The target is a bacterial phosphomevalonate dehydratase small subunit-like domain-containing protein.

Target sequence: MRGGSDSMSSNNKKNITIGRGLVAGIAEGEALVSRESLVWSHGVDPTTGKIDDVRVSICGECVKDKILIYPIGKGSTSGATWMLEAVRCGNGPKAIINNETELIIVAGAVLSQKLYGKNIPVIDRTDKDLTEEIKTGDIVRVDGVKGIVEVVKRV

Starting minibinder: DDDDEKLFRKLKKYIDKFVEFLEKNKKKGDDEELKKFIKELKDEADDEKLKEIIKILYEVGKYVLKIFGKDDQ

Computed backbone of the complex, before any changes:
């Protein structure tokens, strides 16, 4: 008796997670994971890409070219322009994955594409909590069209 | 470059106001308020690049309001 899972199409696989694709694009890169809420305005220095919010455990880490994973933002409306300034300075992330994504972040990501040609796919409402399932340093592939997050390599 | 930095500084207040508008108006589900807001920005603009960005803001606003415009979903 196999007794186990026979559902190969289910989201039970450890490496594949399904969510809501909010912003189109495909990206692959190193994950940067926070279990705390992040804020862009006054929390990420756009000129360096470094998180400077001392309240989060990943303070001092750089978001540039990362698959940035955090549960939800605590943003003010200026968070979109802080994110856009980071993109303009060459310090934007490759993708954003949330448990729930703020309007501010979607607006910023779509504007990043339209103003600077920088695609930052965004996925939220994933069927697993990726702040617990993915570790900083894992290599992650993001498909913002299909809403798919794949762990390509684990640390 | 310098020109992109100067353009962003000029429009930063417009983008901030735009996102604030979206947050305050997302629950109406009606883009007439969005159209009115965008028209006001266009009427103030005399810079061709700024006018192009304002057109982009309208497209972004429609998309964002479609996603976030219904609370009880």
């Amino acid at each position: 008796m196999r007794g186990g899972s026979d559902s190969m199409s289910s989201n039970n696989k450890k490496n594949i997670t399904i969510g809501r694709g909010l912003v189109a694009g495909i990206a692959e890169g190193e994950a940067l994971v926070s279990r705390e809420s992040l804020v862009w305005s006054h929390g990420v220095d756009p000129t360096t890409g470094k998180i400077d919010d001392v309240r989060v455990s990943i303070c001092g880490e750089c978001v540039k070219d990362k698959i940035l994973i955090y549960p939800i933002g605590k943003g003010s409306t200026s968070g979109a322009t802080w994110m856009l300034e980071a993109v303009r300075c060459g310090n934007g992330p490759k993708a954003i994955i949330n448990n729930e994504t703020e309007l501010i972040i979607v607006a910023g990501a779509v504007l990043s594409q339209k103003l600077y040609g920088k695609n930052i796919p965004v996925i939220d409402r994933t069927d697993k909590d990726l702040t617990e399932e993915i570790k900083t340093g894992d290599i992650v592939r993001v498909d913002g069209v299909k809403g798919i997050v794949e762990v390509v390599k684990r640390v | 470059d310098d020109d992109d930095e100067k353009l962003f500084r000029k429009l930063k207040k417009y983008i901030d106001k735009f996102v604030e508008f979206l947050e305050k108006n997302k629950k109406k589900g009606d883009d007439e308020e969005l159209k009115k807001f965008i028209k006001e920005l266009k009427d103030e603009a005399d810079d061709e690049k700024l006018k192009e960005i304002i057109k982009i803001l309208y497209e972004v606003g429609k998309y964002v309001l479609k996603i976030f415009g219904k609370d009880d979903q």

All structures and effects on binding described here are computed predictions, best read as plausible estimates, and none has been measured.

## Variant 1: I15→L

The binder mutation I15→L is predicted to impair binding severely. In the starting design, I15 of helix 1 rests against the target's T81 and L84, but with leucine the calculation cannot place the binder reliably. The two side chains have the same volume, so the site probably depends on where the chain branches. The starting sequence remains the working design.

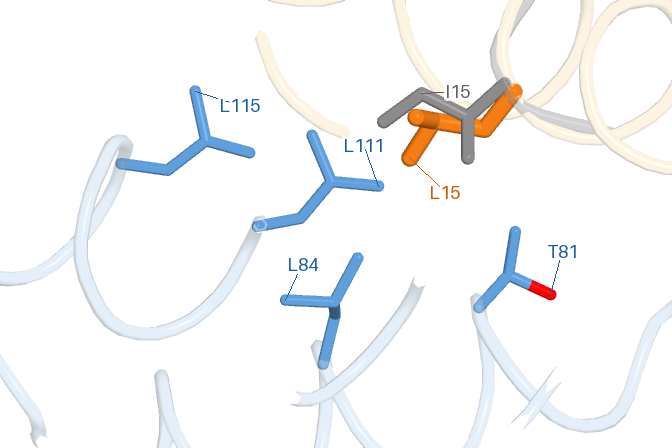
I15→L beside target T81, L84, L111 and L115, with the old side chain in gray, the new one in orange and target residues in blue. Here and below, any dashes link polar atoms that lie close in one sampled model; the text counts only contacts that most of the models share.

## Variant 2: E5→Q

E5→Q leaves computed binding essentially unchanged. Near the start of helix 1, glutamate and glutamine both only graze the target's R88. Opposite charges so loosely associated seem to contribute little, and the working design keeps E5.

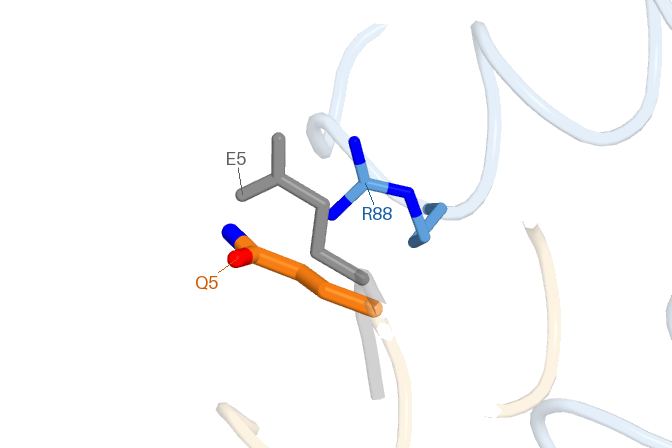
E5→Q with target R88.

## Variant 3: F68→M

With F68→M, computed binding goes down sharply. The F68 ring, on binder helix 3, lies against target E102, L103 and V106, whereas the methionine variant has no dependable bound arrangement. Methionine is also hydrophobic, which suggests that this patch needs the broad, rigid face of a ring. F68 stays.

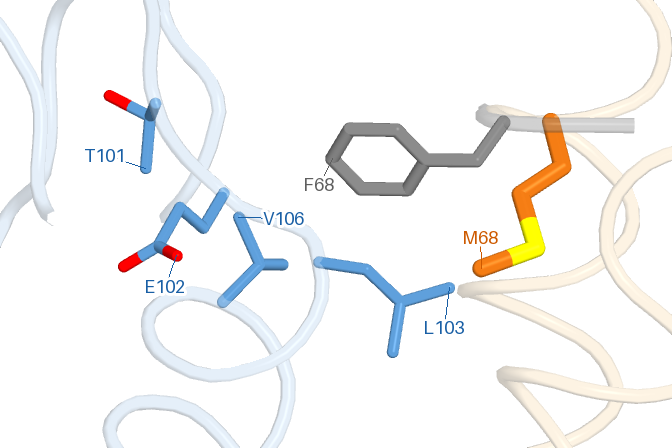
F68→M laid onto the working design's pose, with target T101, E102, L103 and V106.

## Variant 4: L22→V

L22→V is strongly disfavored by the calculation. The binder's L22, on helix 1, contacts target L103, and with valine the position of the binder becomes uncertain. Valine is shorter and less suited to a helix, so it may fall short of L103 or unsettle the binder's own packing. The mutation is dropped.

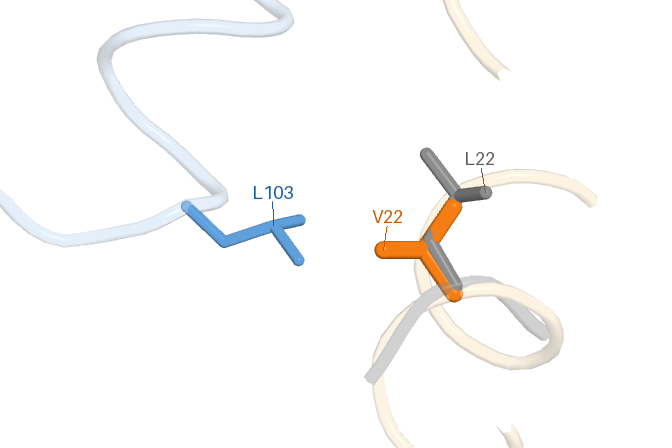
Binder L22→V laid onto the working design's pose, with target L103.

## Variant 5: E59→T

E59→T is predicted to impair binding. E59 on helix 3 forms a salt bridge with the target's K114, while threonine hardly reaches that lysine. The loss of both length and negative charge is a likely cause, and E59 is retained.

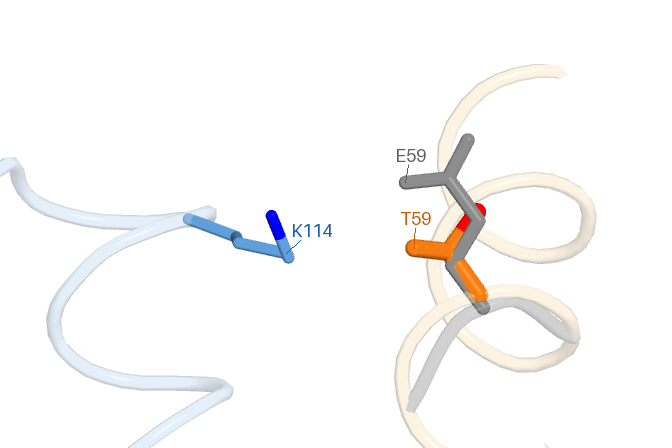
E59→T with target K114.

## Variant 6: F8→L

Computed binding goes down with F8→L. On helix 1, F8 leans against target E85 and R88, and leucine keeps only the R88 contact. It offers less surface than the ring and has no polar group for these charged surroundings, so it may give something up without adding anything. The working design is unchanged.

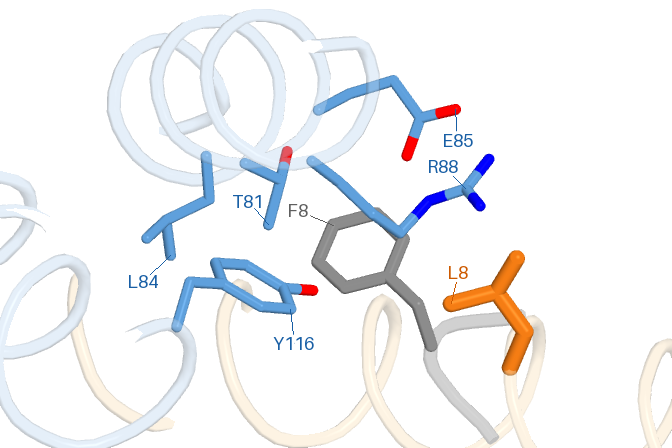
F8→L among target T81, L84, E85, R88 and Y116.

## Variant 7: L57→T

The calculation disfavors L57→T. L57 on helix 3 makes a hydrophobic contact with target L111, which the shorter, more polar threonine only brushes. Leaving that leucine less covered plausibly accounts for the decline, and L57 is kept.

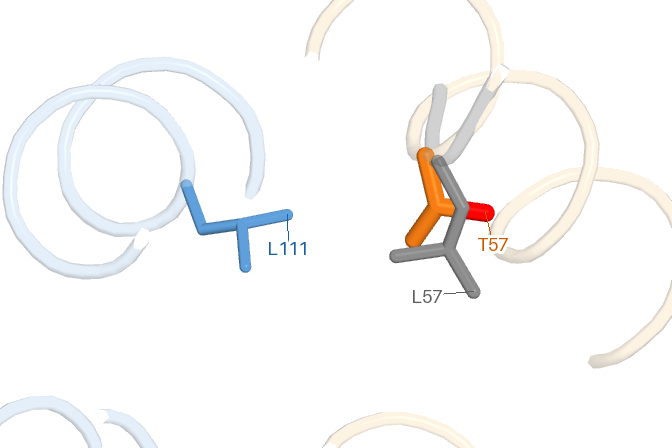
L57→T with target L111.

## Variant 8: F8→Q

F8→Q is predicted to improve binding greatly. Glutamine keeps the contact with target R88, gives up the one with E85, and forms a hydrogen bond to target Y116. Elsewhere, the binder's D16 now also nestles against target T81.

Leucine lost E85 too and fared worse, so that loss alone cannot decide the outcome. The likelier distinction is glutamine's amide, which suits a polar neighborhood and can accept or donate hydrogen bonds. This variant becomes the working design.

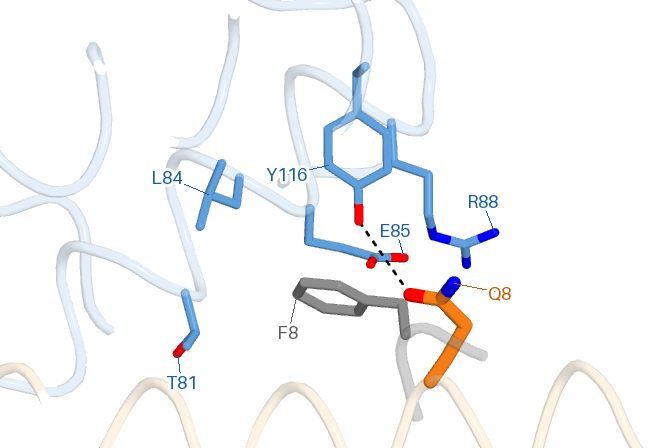
F8→Q among target T81, L84, E85, R88 and Y116.

## Variant 9: V60→W

V60→W causes a steep fall in computed binding. V60 on helix 3 sits against target V110, L111 and K114, and once tryptophan replaces it no credible complex emerges. The large ring probably cannot fit where the two helices meet so closely. V60 remains.

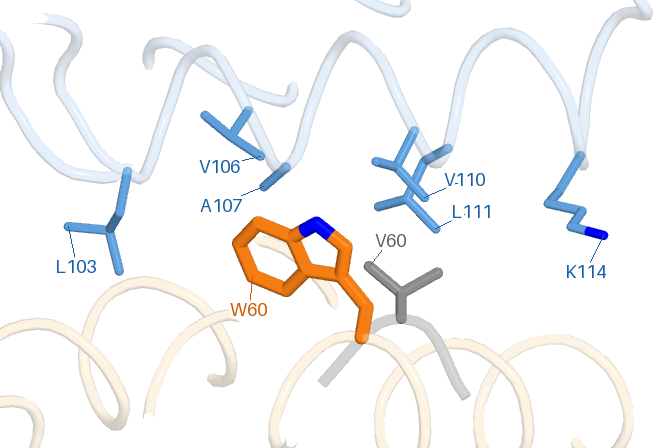
V60→W with target L103, V106, A107, V110, L111 and K114.

## Variant 10: V19→I

V19→I has no appreciable effect on predicted binding. Like valine, isoleucine at this helix 1 position touches target T77 and I104, and it also reaches A80. Meanwhile the binder's E23 loses contact with T77. There seems to be room for the extra carbon but no net benefit, so the working design keeps V19.

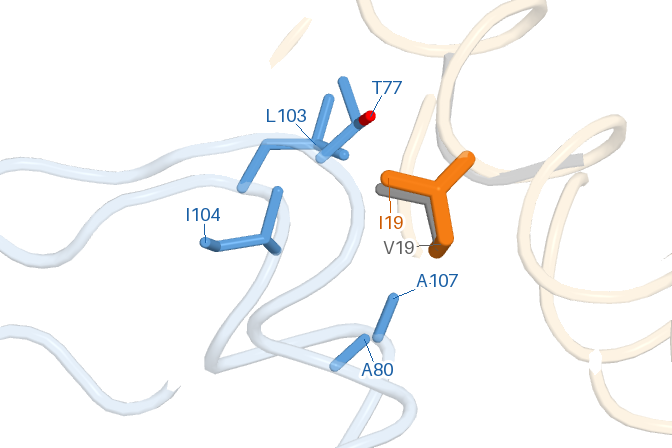
V19→I with target T77, A80, L103, I104 and A107.

## Variant 11: K26→R

The calculation is indifferent to K26→R. Both lysine and arginine extend from helix 1 to lie against target L103. The contact probably uses the nonpolar stem they share, leaving the form of the charged tip unimportant. The mutation is not carried forward.

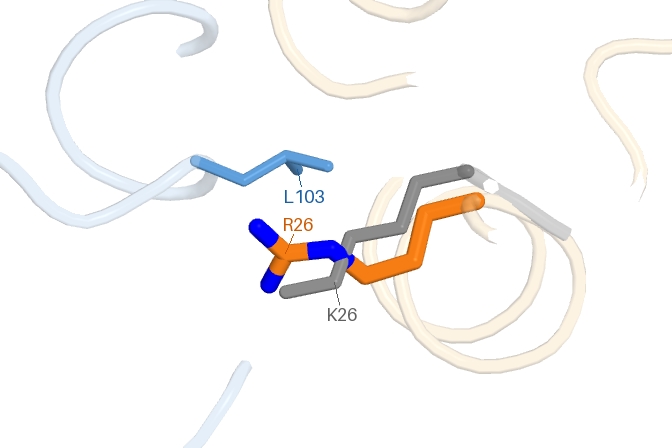
K26→R with target L103.

## Variant 12: E23→Q

Computed binding holds about level with E23→Q. In the working design, E23 on helix 1 touches target T77, L103 and I104, and glutamine retains L103 and I104. Neither the negative charge nor the T77 contact appears essential here. E23 stays in place.

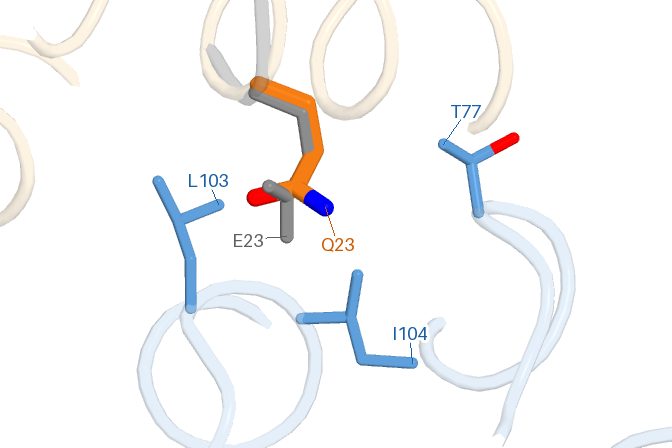
E23→Q with target T77, L103 and I104.

## Variant 13: L22→F

L22→F is predicted to impair binding drastically. Where the binder's leucine met target L103, phenylalanine leaves the calculation unable to settle on a complex. Both the smaller valine and this larger ring are strongly disfavored, which points to a space closely matched to leucine. The working design retains it.

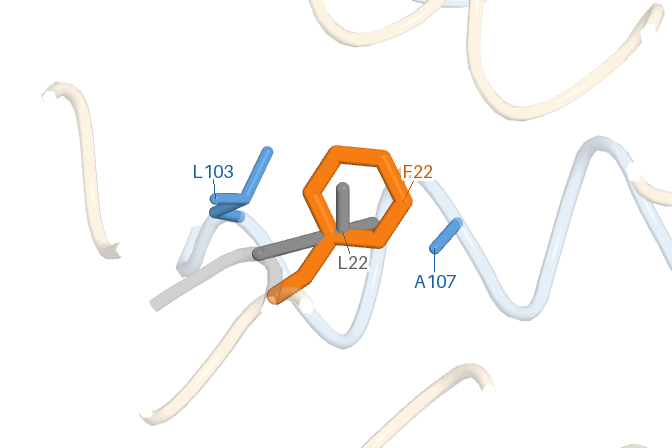
Binder L22→F with target L103 and A107.

## Variant 14: K26→G

K26→G is disfavored by the calculation. Lacking a side chain, glycine keeps only a faint contact with target L103. Binder D16, V19 and E23 also lose contacts with target T81, T77 and L103, respectively. In exchange, binder L22 meets target I104, I56 meets L115, and E59 regains the K114 salt bridge, which the working design no longer shows.

Since arginine was tolerated, a long side chain covering L103 seems useful, though glycine may also loosen helix 1. K26 is kept.

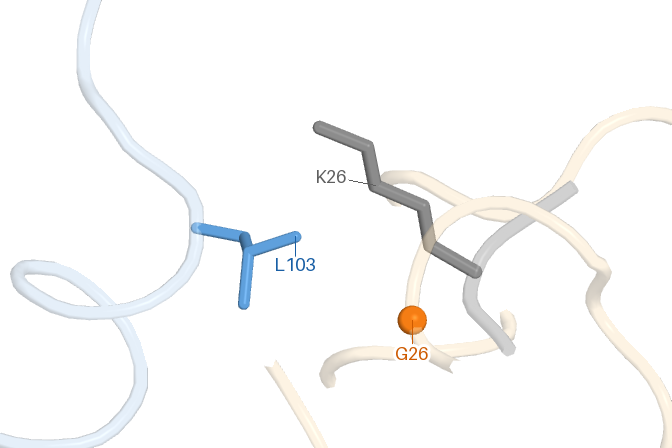
K26→G with target L103.

## Variant 15: I53→L

With I53→L, computed binding goes down. Either residue at this helix 3 position contacts target L115, and the variant even adds a contact between binder I56 and L115. The contacts therefore do not explain the decline. I53 is retained.

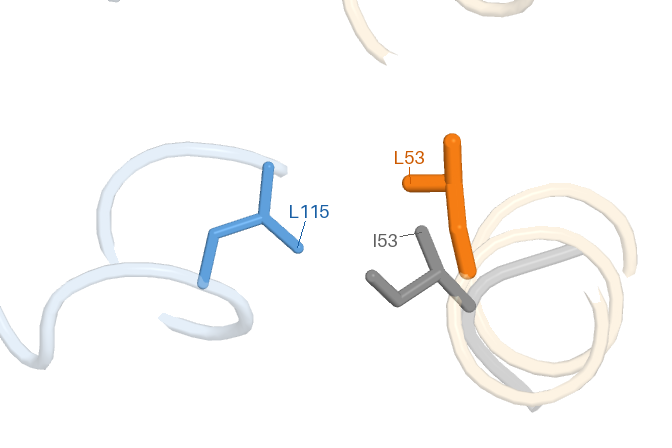
I53→L with target L115.

## Variant 16: L11→F

L11→F is predicted to impair binding. L11 on helix 1 only skims target L115, whereas phenylalanine presses against it. Binder E59 recovers its salt bridge with target K114, but D16 loses its close packing with target T81. The larger ring may nudge helix 1 out of its preferred seat, at a cost the new contacts do not repay. L11 stays.

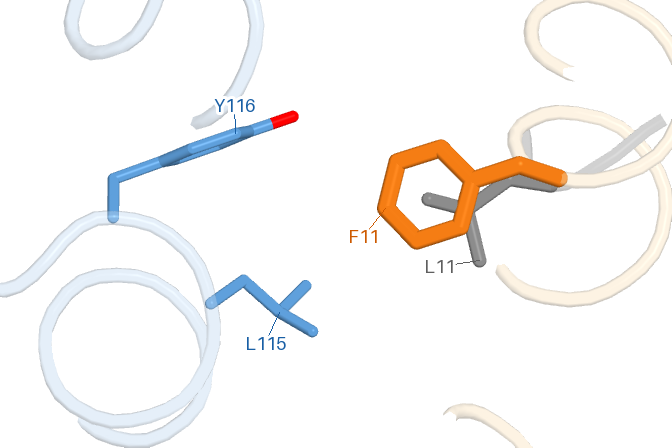
L11→F with target L115 and Y116.

## Variant 17: V60→I

The calculation strongly disfavors V60→I. Isoleucine still touches target V110 and L111 but loses K114, and on the other helix the binder's D16 no longer sits snugly against target T81. Together with the tryptophan result, this suggests a site so tight that even one extra carbon displaces the binder. The working design keeps valine.

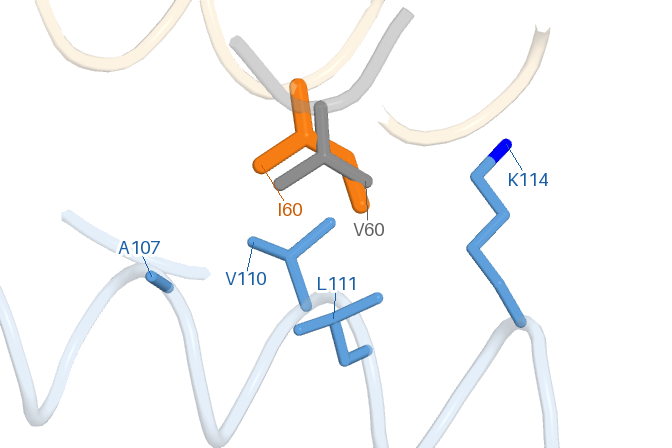
V60→I with target A107, V110, L111 and K114.

## Variant 18: L7→Y

L7→Y is predicted to improve binding. Neither leucine nor tyrosine at this helix 1 position makes a consistent contact with the target, so direct contacts do not explain the gain. An effect on the binder's own structure is possible but not demonstrated. The mutation joins Q8 in the working design.

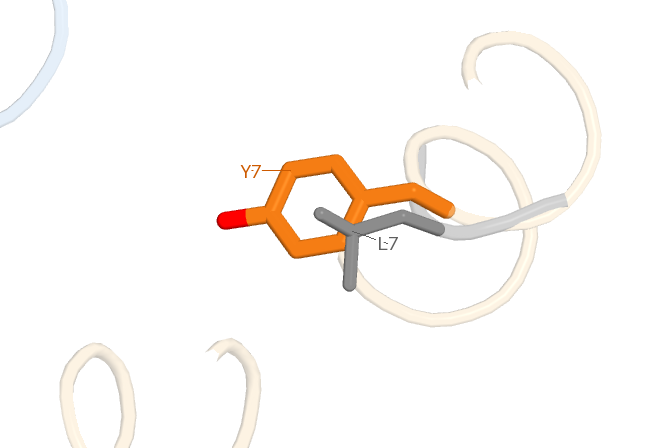
L7→Y, with no target residue close enough to be drawn.

## Variant 19: K28→T

K28→T makes little difference to computed binding. This helix 1 position has no lasting contact with the target as either lysine or threonine, consistent with the indifference to its charge and length. K28 is left as it is.

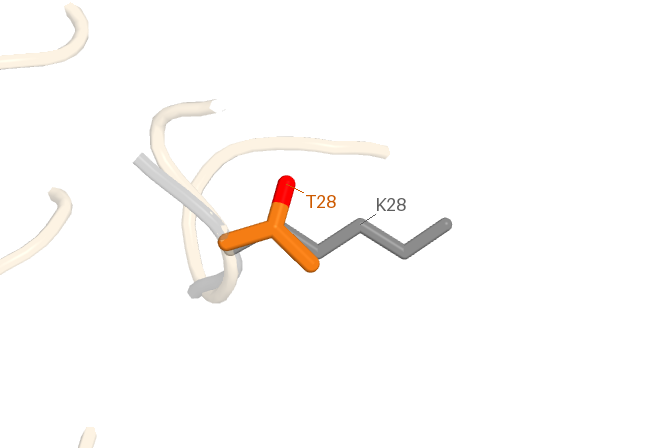
K28→T, with no target residue near enough to appear.

## The final design

The best design carries L7→Y + F8→Q. Its predicted binding is much better than that of the starting design, and its interface is modelled with confidence.

Final sequence: DDDDEKYQRKLKKYIDKFVEFLEKNKKKGDDEELKKFIKELKDEADDEKLKEIIKILYEVGKYVLKIFGKDDQ

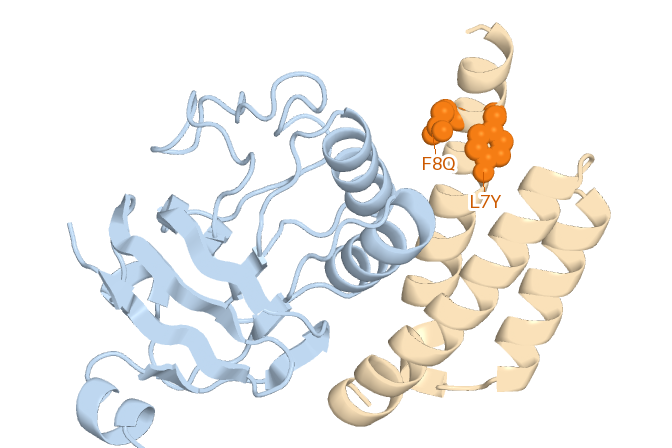
The whole final complex, with the target in pale blue, the binder in pale orange and the side chains that differ from the start as orange spheres.

## What the predictions favor against this target

The predictions favor two binder helices covering the target's hydrophobic helical surface from L103 to L115, along with the neighboring stretch from T77 to R88. Shape appears to matter most at the center. The preferred residues are isoleucine at binder position 15 against target T81 and L84, leucine at 22 against L103, valine at 60 against V110, L111 and K114, and phenylalanine at 68 against E102, L103 and V106. Every replacement tried at these positions is strongly disfavored, including conservative ones. Binder L57 and I53, against target L111 and L115, are also preferred over the alternatives tried.

Toward the edge, the calculation favors glutamine over phenylalanine or leucine at binder position 8, beside target R88. Its hydrogen bond to Y116 is not evident in the final model, so that bond is an uncertain explanation. Likewise, glutamate is preferred to threonine at 59, although its salt bridge with target K114 comes and goes and is absent from the final model. Position 26 favors a long side chain over target L103, either lysine or arginine, and position 7 favors tyrosine for reasons the contacts do not reveal. The conservative mutations at 5, 19 and 23, and threonine at 28, are tolerated without gain.

Other contacts in the final model were never tested by mutation. Binder D16 hydrogen-bonds to target T81, Y63 hydrogen-bonds to the backbone of the target's L22, and D71 forms a salt bridge with target R20. Binder K12, I56, V64 and I67 lie against target T81, K114, L103 and A107, and L22, respectively.

The predictions argue against adding bulk at binder positions 11, 22 and 60, shortening the side chains at 22, 26, 57 and 59, and treating leucine and isoleucine as interchangeable. An added contact does not in itself mean better computed binding, and keeping the close fit of the central side chains appears to count for more.